Substitutions in a minibinder against a MarR family protein

The starting design is a 63-residue minibinder whose three helices all lie against a largely helical surface of the target, a MarR family protein from Roseobacteraceae.

Target sequence: MANQTSTGISTTRAQKAVLVQLESQGNRITTLALRLGISKQATSKLVQDLEGKKLVTRVPDPDDSRASLIQFTDAGKAVVETTVLYFEGLELKLGAQIGREDLNLVKAKLKQVANIMDPHGF

Starting design: PSLSAILSAIRSRARLVRRLKRQPRSEREARAAGYLWALDAHERGDPLISIVQVLTINVTLDD

Predicted starting complex, target first:
């Protein structure tokens, strides 16, 4: 499964931002809003859109049943897994084309550049 | 893509991964989240930016 567009499910950049912050146990909308740096209202709209796409769902928070956690559905988990397999395959193909040693050198130099561009990770 | 766009992609993905590593996540979960961002560049048809993002995510996670 190399082509993500063949799944027929598309998301906007803002919707992807929500999915990126979602942990396996689920997260409250307030936590997602804080991590994204946007309002709770804007976050709720994005979650509603993602629910309409059947990528996420709401479940009761086991620590407070009056609150909800936002979680991936099985379809959402499958999109994530397909994405991971696609990019893992892409890196393998790159290594086959340029050689493992040369790919490792590119990665070592990228690490140096990443440290220059984001020196403390803050 | 311009050099500026490439360097911006490296910075933003390194920063993202470092932030994700500070959350209660496995490295596998952090990589998966990072790859969701790389998917956006892939969908725009920019394979160089997509590859740069993927490789940056991996080297930052191994750090």
């Amino acid at each position: 499964m190399a082509n993500q567009t063949s799944t027929g499910i598309s998301t906007t950049r803002a919707q992807k931002a929500v999915l990126v912050q979602l942990e396996s146990q689920g997260n409250r909308i307030t936590t997602l809003a804080l991590r994204l740096g946007i309002s709770k209202q804007a976050t709720s709209k994005l979650v509603q859109d993602l629910e309409g796409k059947k990528l996420v769902t709401r479940v009761p928070d086991p620590d407070d049943s009056r609150a909800s956690l936002i979680q991936f559905t099985d379809a959402g988990k499958a999109v994530v897994e397909t994405t991971v397999l696609y990019f893992e395959g892409l890196e393998l193909k790159l290594g086959a084309q340029i050689g493992r040693e040369d790919l490792n050198l590119v990665k070592a130099k990228l690490k140096q550049v990443a440290n220059i561009m984001d020196p403390h990770g803050f | 893509p311009s050099l500026s766009a490439i360097l911006s992609a490296i910075r933003s993905r390194a920063r993202l991964v470092r932030r994700l590593k500070r959350q209660p996540r496995s490295e596998r979960e952090a990589r998966a989240a990072g790859y969701l961002w790389a998917l956006d560049a892939h969908e725009r048809g920019d394979p160089l930016i997509s590859i740069v993002q993927v490789l940056t995510i991996n080297v930052t996670l191994d750090d």

Helix 1 rests against target Leu110 and Met117 and brings binder Arg15 and Arg18 to target Asp118. Helix 2 covers target Val20, Tyr86 and Phe87 and pairs acidic side chains with target Arg13 and Lys16. Helix 3 meets target Leu90, Glu91 and Lys107. The structures, and every verdict on whether binding strengthens, weakens or holds, are computed rather than measured.

Trial 1 combines Arg18→Ile, Ala32→Ile and Tyr35→Met in the binder, and comes out far behind the starting design in the prediction. Isoleucine cannot reproduce the salt bridge from Arg18 to target Asp118, or its hydrogen bond to target Asn115. The other substitutions alter helix 2 near target Val84. The variant cannot be placed reliably on the target, so the cause remains uncertain.

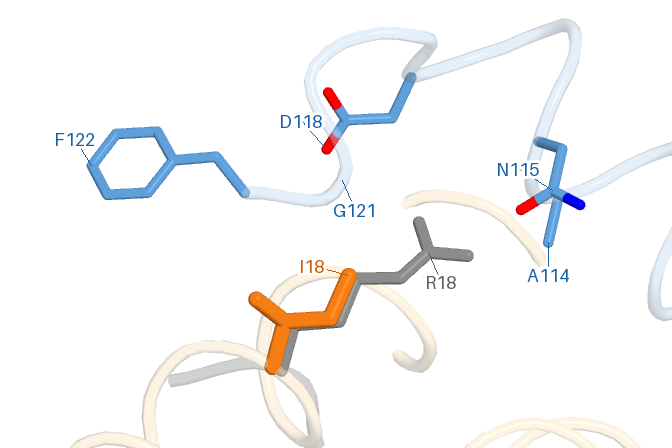
Arg18→Ile, with the old side chain in gray, the new one in orange and target residues, including Asn115 and Asp118, in blue. These views use one predicted model apiece and draw its polar contacts as dashes; some don't hold up in repeat predictions, and the text doesn't count them.

In trial 2, Ala5→Arg, Trp37→Phe and His42→Phe put the design ahead of the start in the prediction. On helix 2, Phe37 keeps the tryptophan's contacts with target Ala17 and Val20 but not Arg13. Phe42 still lies against target Tyr86 without the histidine's hydrogen bond, suggesting that nonpolar contact is enough there. Position 5 has no lasting contact in either form. All three substitutions are carried forward.

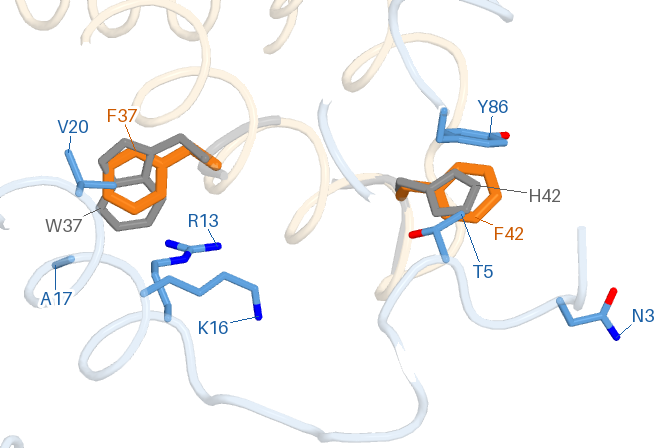
Trp37→Phe and His42→Phe, shown with target Arg13, Ala17, Val20 and Tyr86.

Trial 3 introduces Glu29→His, Tyr35→Met and Asp40→Tyr, and comes out about level with the best design so far. All lie on helix 2. His29 hydrogen-bonds to the backbone of target Leu22 instead of to Ser24, and Met35 covers target Val84 and Phe87 as tyrosine does. Tyr40 stays against target Arg13 and Lys16 but gives up the aspartate's salt bridges, which appear dispensable in this combination. The substitutions are not kept.

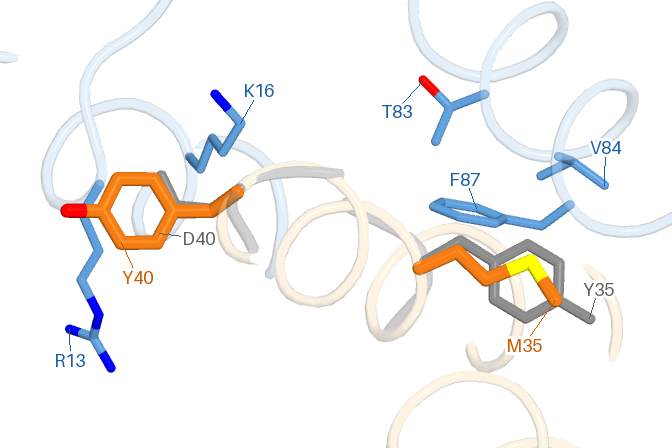
Asp40→Tyr and Tyr35→Met beside target Arg13, Lys16, Val84 and Phe87.

With Phe42→Glu and Leu55→Tyr, trial 4 falls behind in the prediction. Glu42 restores a hydrogen bond to target Tyr86, and Tyr55 on helix 3 extends the leucine's contacts to target Leu94, but binder Ile51 loses target Leu90. A charge beside the aromatic ring may be costly, or the larger residue at 55 may displace its helix.

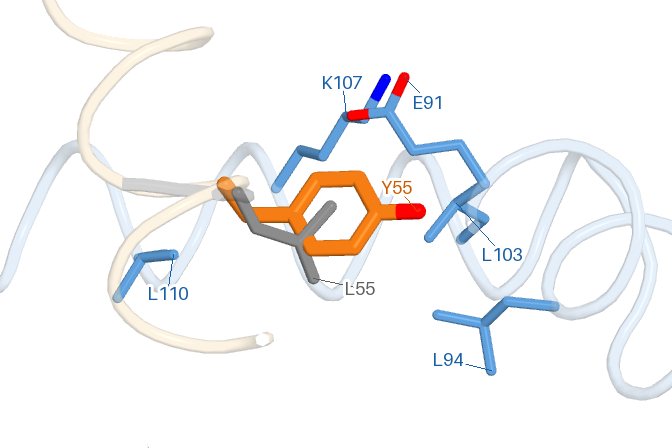
Leu55→Tyr among target Glu91, Leu94, Leu103 and Lys107.

Trial 5, Arg15→Ala with Thr56→Asn, comes out far behind the best design so far. Alanine removes a helix 1 salt bridge to target Asp118, and binder Arg18 also loses its hydrogen bond to target Asn115. Asn56, like threonine, only grazes target Leu110 and Ala114. The weakened polar network is a plausible cause, although helix 2 also loses some contact with target Ala17 and Val20.

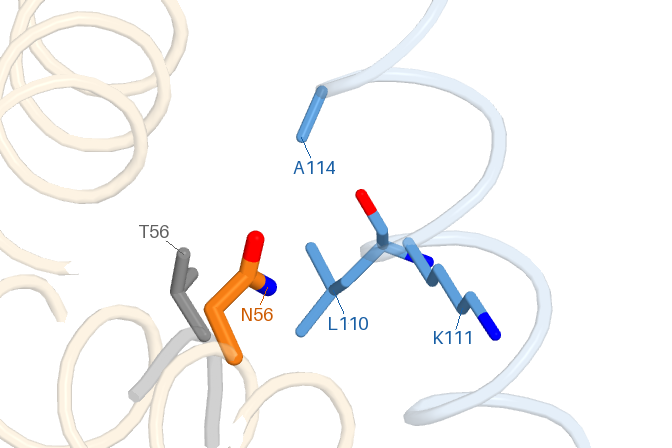
Thr56→Asn near target Leu110, Lys111 and Ala114.

Leu16→Met, Phe37→Pro and Val59→Glu make up trial 6, which the prediction places behind. Met16 has less contact with target Val20 than leucine does. Pro37 loses target Ala17 and, lacking a backbone amide hydrogen, may disturb helix 2. Glu59 gains a salt bridge to target Lys107 but gives up the valine's contact with target Lys111.

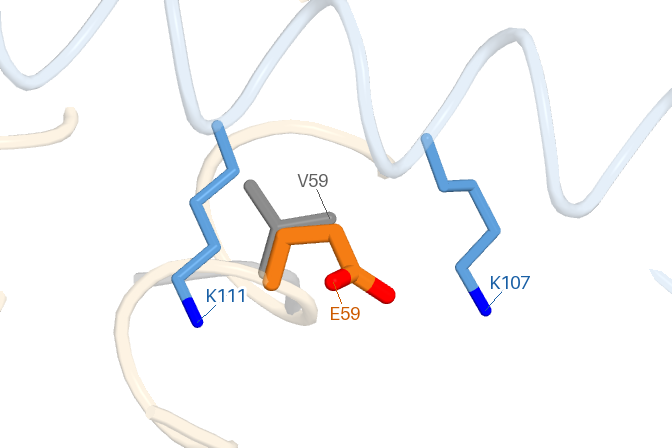
Val59→Glu with target Lys107 and Lys111.

Trial 7 tests Arg11→Tyr, Leu20→Val and Asn58→Lys, and lands far behind in the prediction. Tyr11 retains the arginine's contacts with target Met117 and Asp118, while the shorter side chain at binder position 20 hardly reaches target Val20. On helix 3, Lys58 touches target Glu91 without the asparagine's hydrogen bond. No salt bridge replaces it, so neighboring opposite charges do not necessarily pair.

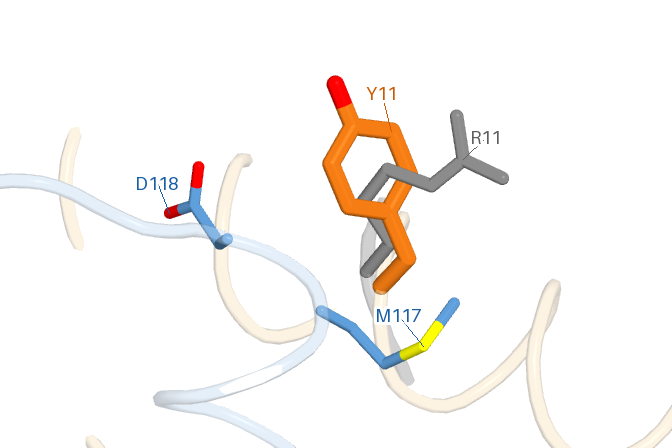
Arg11→Tyr beside target Met117 and Asp118.

In trial 8, Ala38→Ile, Arg44→Glu and Val54→Tyr come out behind the best design so far. The local contacts do not explain this: Glu44 turns a repulsion with target Arg13 into a salt bridge, Ile38 stays on target Phe87, and Tyr54 adds hydrogen bonds to target Glu91 and the Phe87 backbone. Elsewhere, binder Phe37, Leu39 and Ile51 lose target Ala17, Lys16 and Leu90, respectively, perhaps because the added bulk shifts the helices.

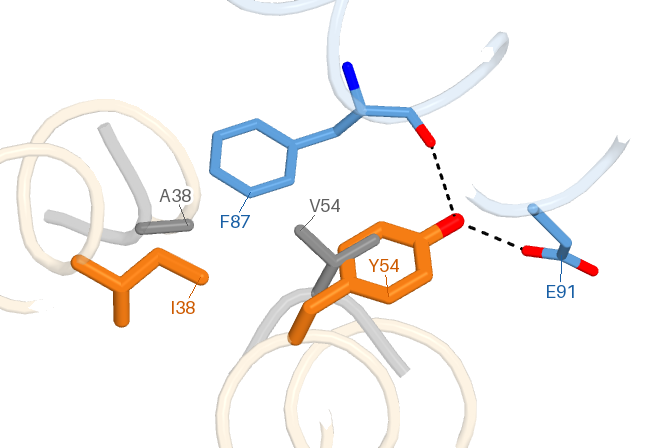
Val54→Tyr and Ala38→Ile with target Phe87 and Glu91.

Trial 9 pairs Arg11→Gln with Thr56→Trp, and the prediction puts it far behind. Beforehand, Arg11 lies against target Met117 and Asp118, and Thr56 skims target Leu110 and Ala114. Tryptophan may be too large for that space, but the variant has no dependable modelled arrangement in which to check this.

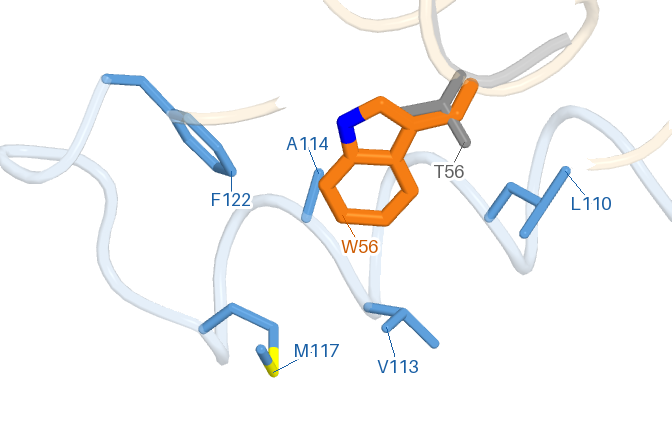
Thr56→Trp with target Leu110, Val113, Ala114 and Met117.

Ser50→Ala and Thr56→Val, both on helix 3, bring trial 10 out ahead in the prediction. Ala50, like serine, only brushes target Phe87. Valine replaces the threonine hydroxyl with a methyl group and now sits against target Leu110. A nonpolar side chain of similar size plausibly suits this hydrophobic patch, though alanine may also help by favoring the helix. Both substitutions are carried forward.

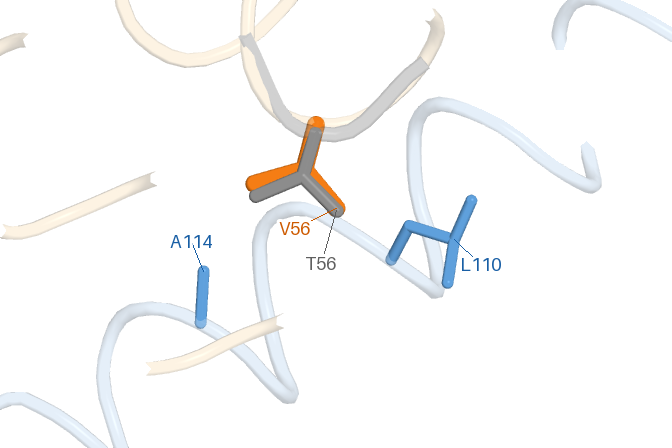
Thr56→Val next to target Leu110 and Ala114.

Trial 11 makes the substitutions Arg18→Tyr, Gln23→Asp and Leu39→Met, and comes out far behind the updated design. Tyr18 loses the arginine's bonds to target Asn115 and Asp118, while Asp23 loses the glutamine's contacts with target Gln21 and Arg35. Met39 exchanges target Lys16 for Tyr86. Binder Leu16 and Leu20 also leave target Val20, suggesting a broader loosening of helix 1.

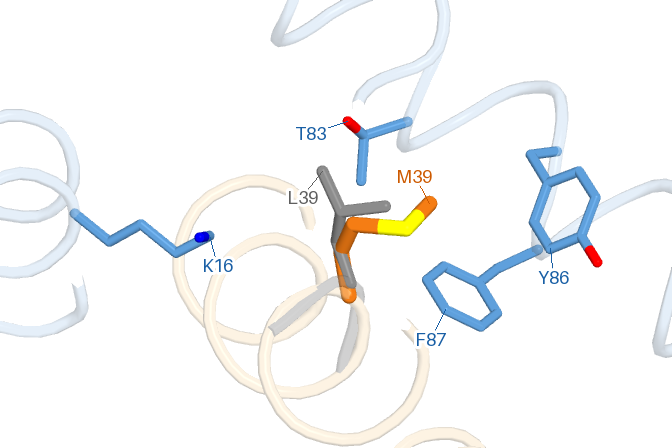
Leu39→Met among target Lys16, Thr83, Tyr86 and Phe87.

For trial 12, Arg18→Glu, Glu29→Leu and Leu55→Gln leave the design far behind in the prediction. Glu18 loses the arginine's bonds and brings a negative charge near target Asp118, a likely penalty. Leu29 touches target Ser24 but no longer hydrogen-bonds to it. Gln55 gains a hydrogen bond to target Glu91 as binder Asn58 loses its own, and it gives up the leucine's packing against target Leu103.

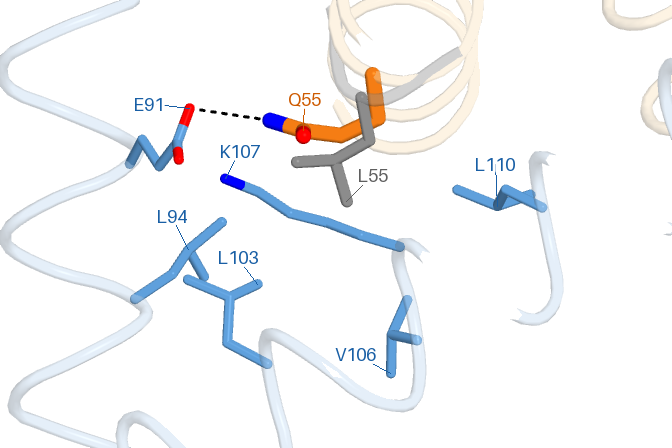
Leu55→Gln with target Glu91, Leu103, Lys107 and Leu110.

Trial 13, comprising Leu7→Ala, Ala14→Arg and Phe42→Leu, is roughly even with the best design so far. Ala7 still touches target Met117, and Leu42 takes the phenylalanine's place against target Tyr86. Arg14 reaches farther than alanine and hydrogen-bonds to target Asn115 while binder Arg18 loses that bond, so one arginine may compensate for the other. The set is not carried forward.

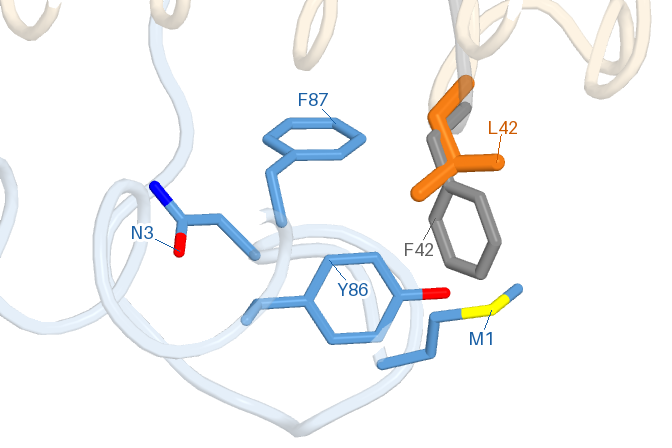
Phe42→Leu beside target Tyr86 and Phe87.

In trial 14, Arg18→Lys, Ala50→Tyr and Ile51→Val come out far behind in the prediction. Lys18 preserves the salt bridge and backbone hydrogen bond to target Asp118 but misses target Asn115. Tyr50 adds packing against target Phe87 and Leu90, and Val51 keeps the latter contact, yet binder Leu16 and Leu20 lose target Val20. Positive charge alone may be insufficient at 18, or the bulk at 50 may shift the binder.

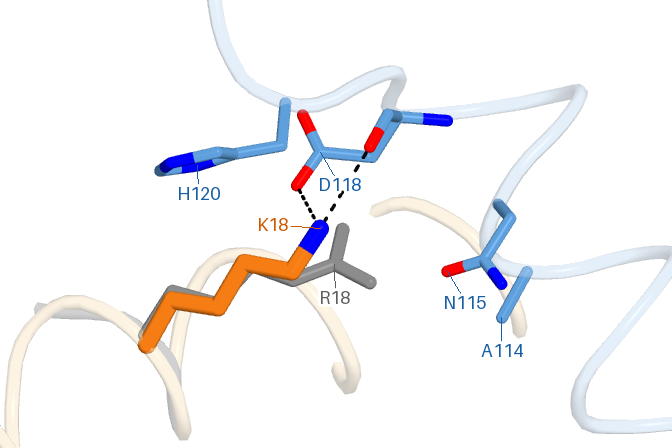
Arg18→Lys with target Ala114, Asn115, Asp118 and His120.

Trial 15 applies Arg25→Gln, Asp40→Glu and Glu43→Tyr, and falls far behind the best design so far. In the loop after helix 1, Gln25 loses the arginine's hydrogen bonds to the backbone of target Val20 and Gln21. Glu40 still pairs with target Arg13, but neither it nor Tyr43 keeps a salt bridge to target Lys16. Since trial 3 tolerates an uncharged residue at 40, the loss of the loop bonds or of all charge pairing with that lysine is the likelier cause.

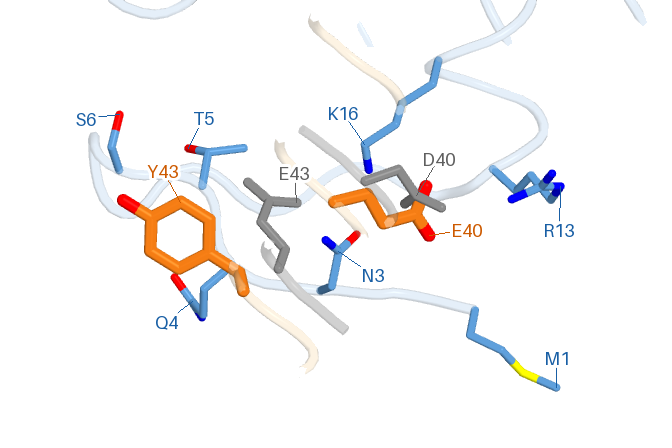
Asp40→Glu and Glu43→Tyr near target Gln4, Thr5, Arg13 and Lys16.

With Gln23→Arg, Pro24→Arg and Phe42→Leu, trial 16 comes out ahead in the prediction. At the end of helix 1, Arg23 keeps the hydrogen bond to target Gln21 and the contact with target Arg35, despite their like charges. Arg24 loses the proline's contact with target Glu23, which binder Arg25 now touches, and Leu42 stays against target Tyr86. These contacts offer no clear reason for the gain. All three substitutions are kept.

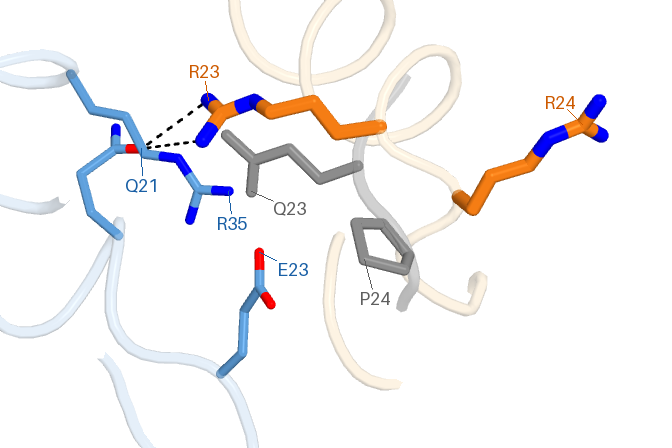
Gln23→Arg and Pro24→Arg with target Gln21, Glu23 and Arg35.

Trial 17 combines Leu20→Phe and Val56→Leu, and the prediction sets it behind the best design so far. Phe20, like the leucine it replaces, makes only glancing contact. Leu56 reaches target Ala114 as well as Leu110, but binder Arg18 loses its hydrogen bonds to target Asn115 and the Asp118 backbone. That loss may outweigh the gains, which include a salt bridge from binder Arg23 to target Glu23.

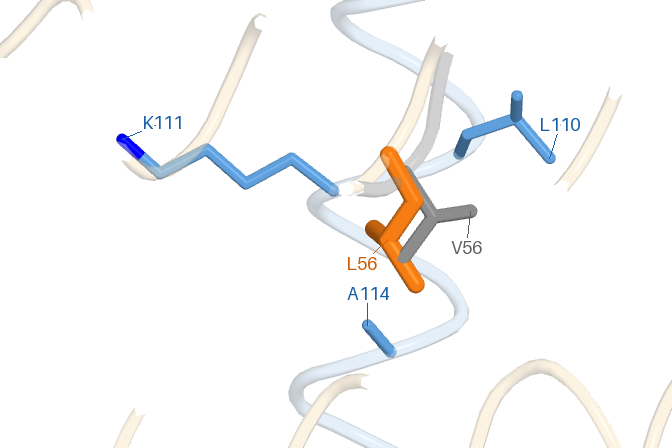
Val56→Leu beside target Leu110, Lys111 and Ala114.

The best design overall comes from trial 16 and carries Ala5→Arg, Gln23→Arg, Pro24→Arg, Trp37→Phe, His42→Leu, Ser50→Ala and Thr56→Val. It comes out far ahead of the starting design in the prediction, with a confidently modelled interface.

Final design: PSLSRILSAIRSRARLVRRLKRRRRSEREARAAGYLFALDALERGDPLIAIVQVLVINVTLDD

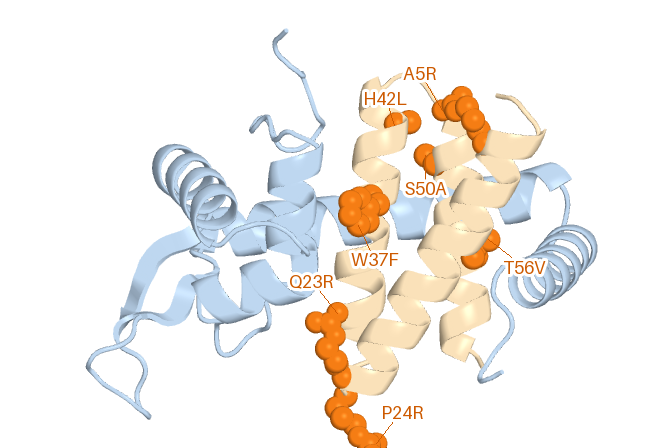
The whole final complex, with the target in pale blue, the binder in pale orange and side chains that differ from the start as orange spheres.

Against this target, the predictions favor arginines at binder positions 15 and 18, facing target Asp118 and Asn115. Every variant that replaces either falls far behind, although each carries other substitutions too. The favored designs also retain Arg25 against the target backbone near Val20, acidic side chains at 40 and 43 near target Lys16, and Asn58 against target Glu91. Of these, position 40 shows some tolerance.

Between those polar contacts, the predictions favor nonpolar side chains that fit the available space: leucine at 16 and phenylalanine at 37 against target Val20, leucine or phenylalanine at 42 against target Tyr86, isoleucine at 51 against target Leu90, and leucine at 55 and valine at 56 against target Leu110. They disfavor combinations that add bulk at 38, 50 or 54 around target Phe87, enlarge 55 or 56, or put proline in helix 2. A new salt bridge or hydrogen bond does not by itself improve predicted binding, particularly when existing packing or the bond to target Asn115 is lost along with it.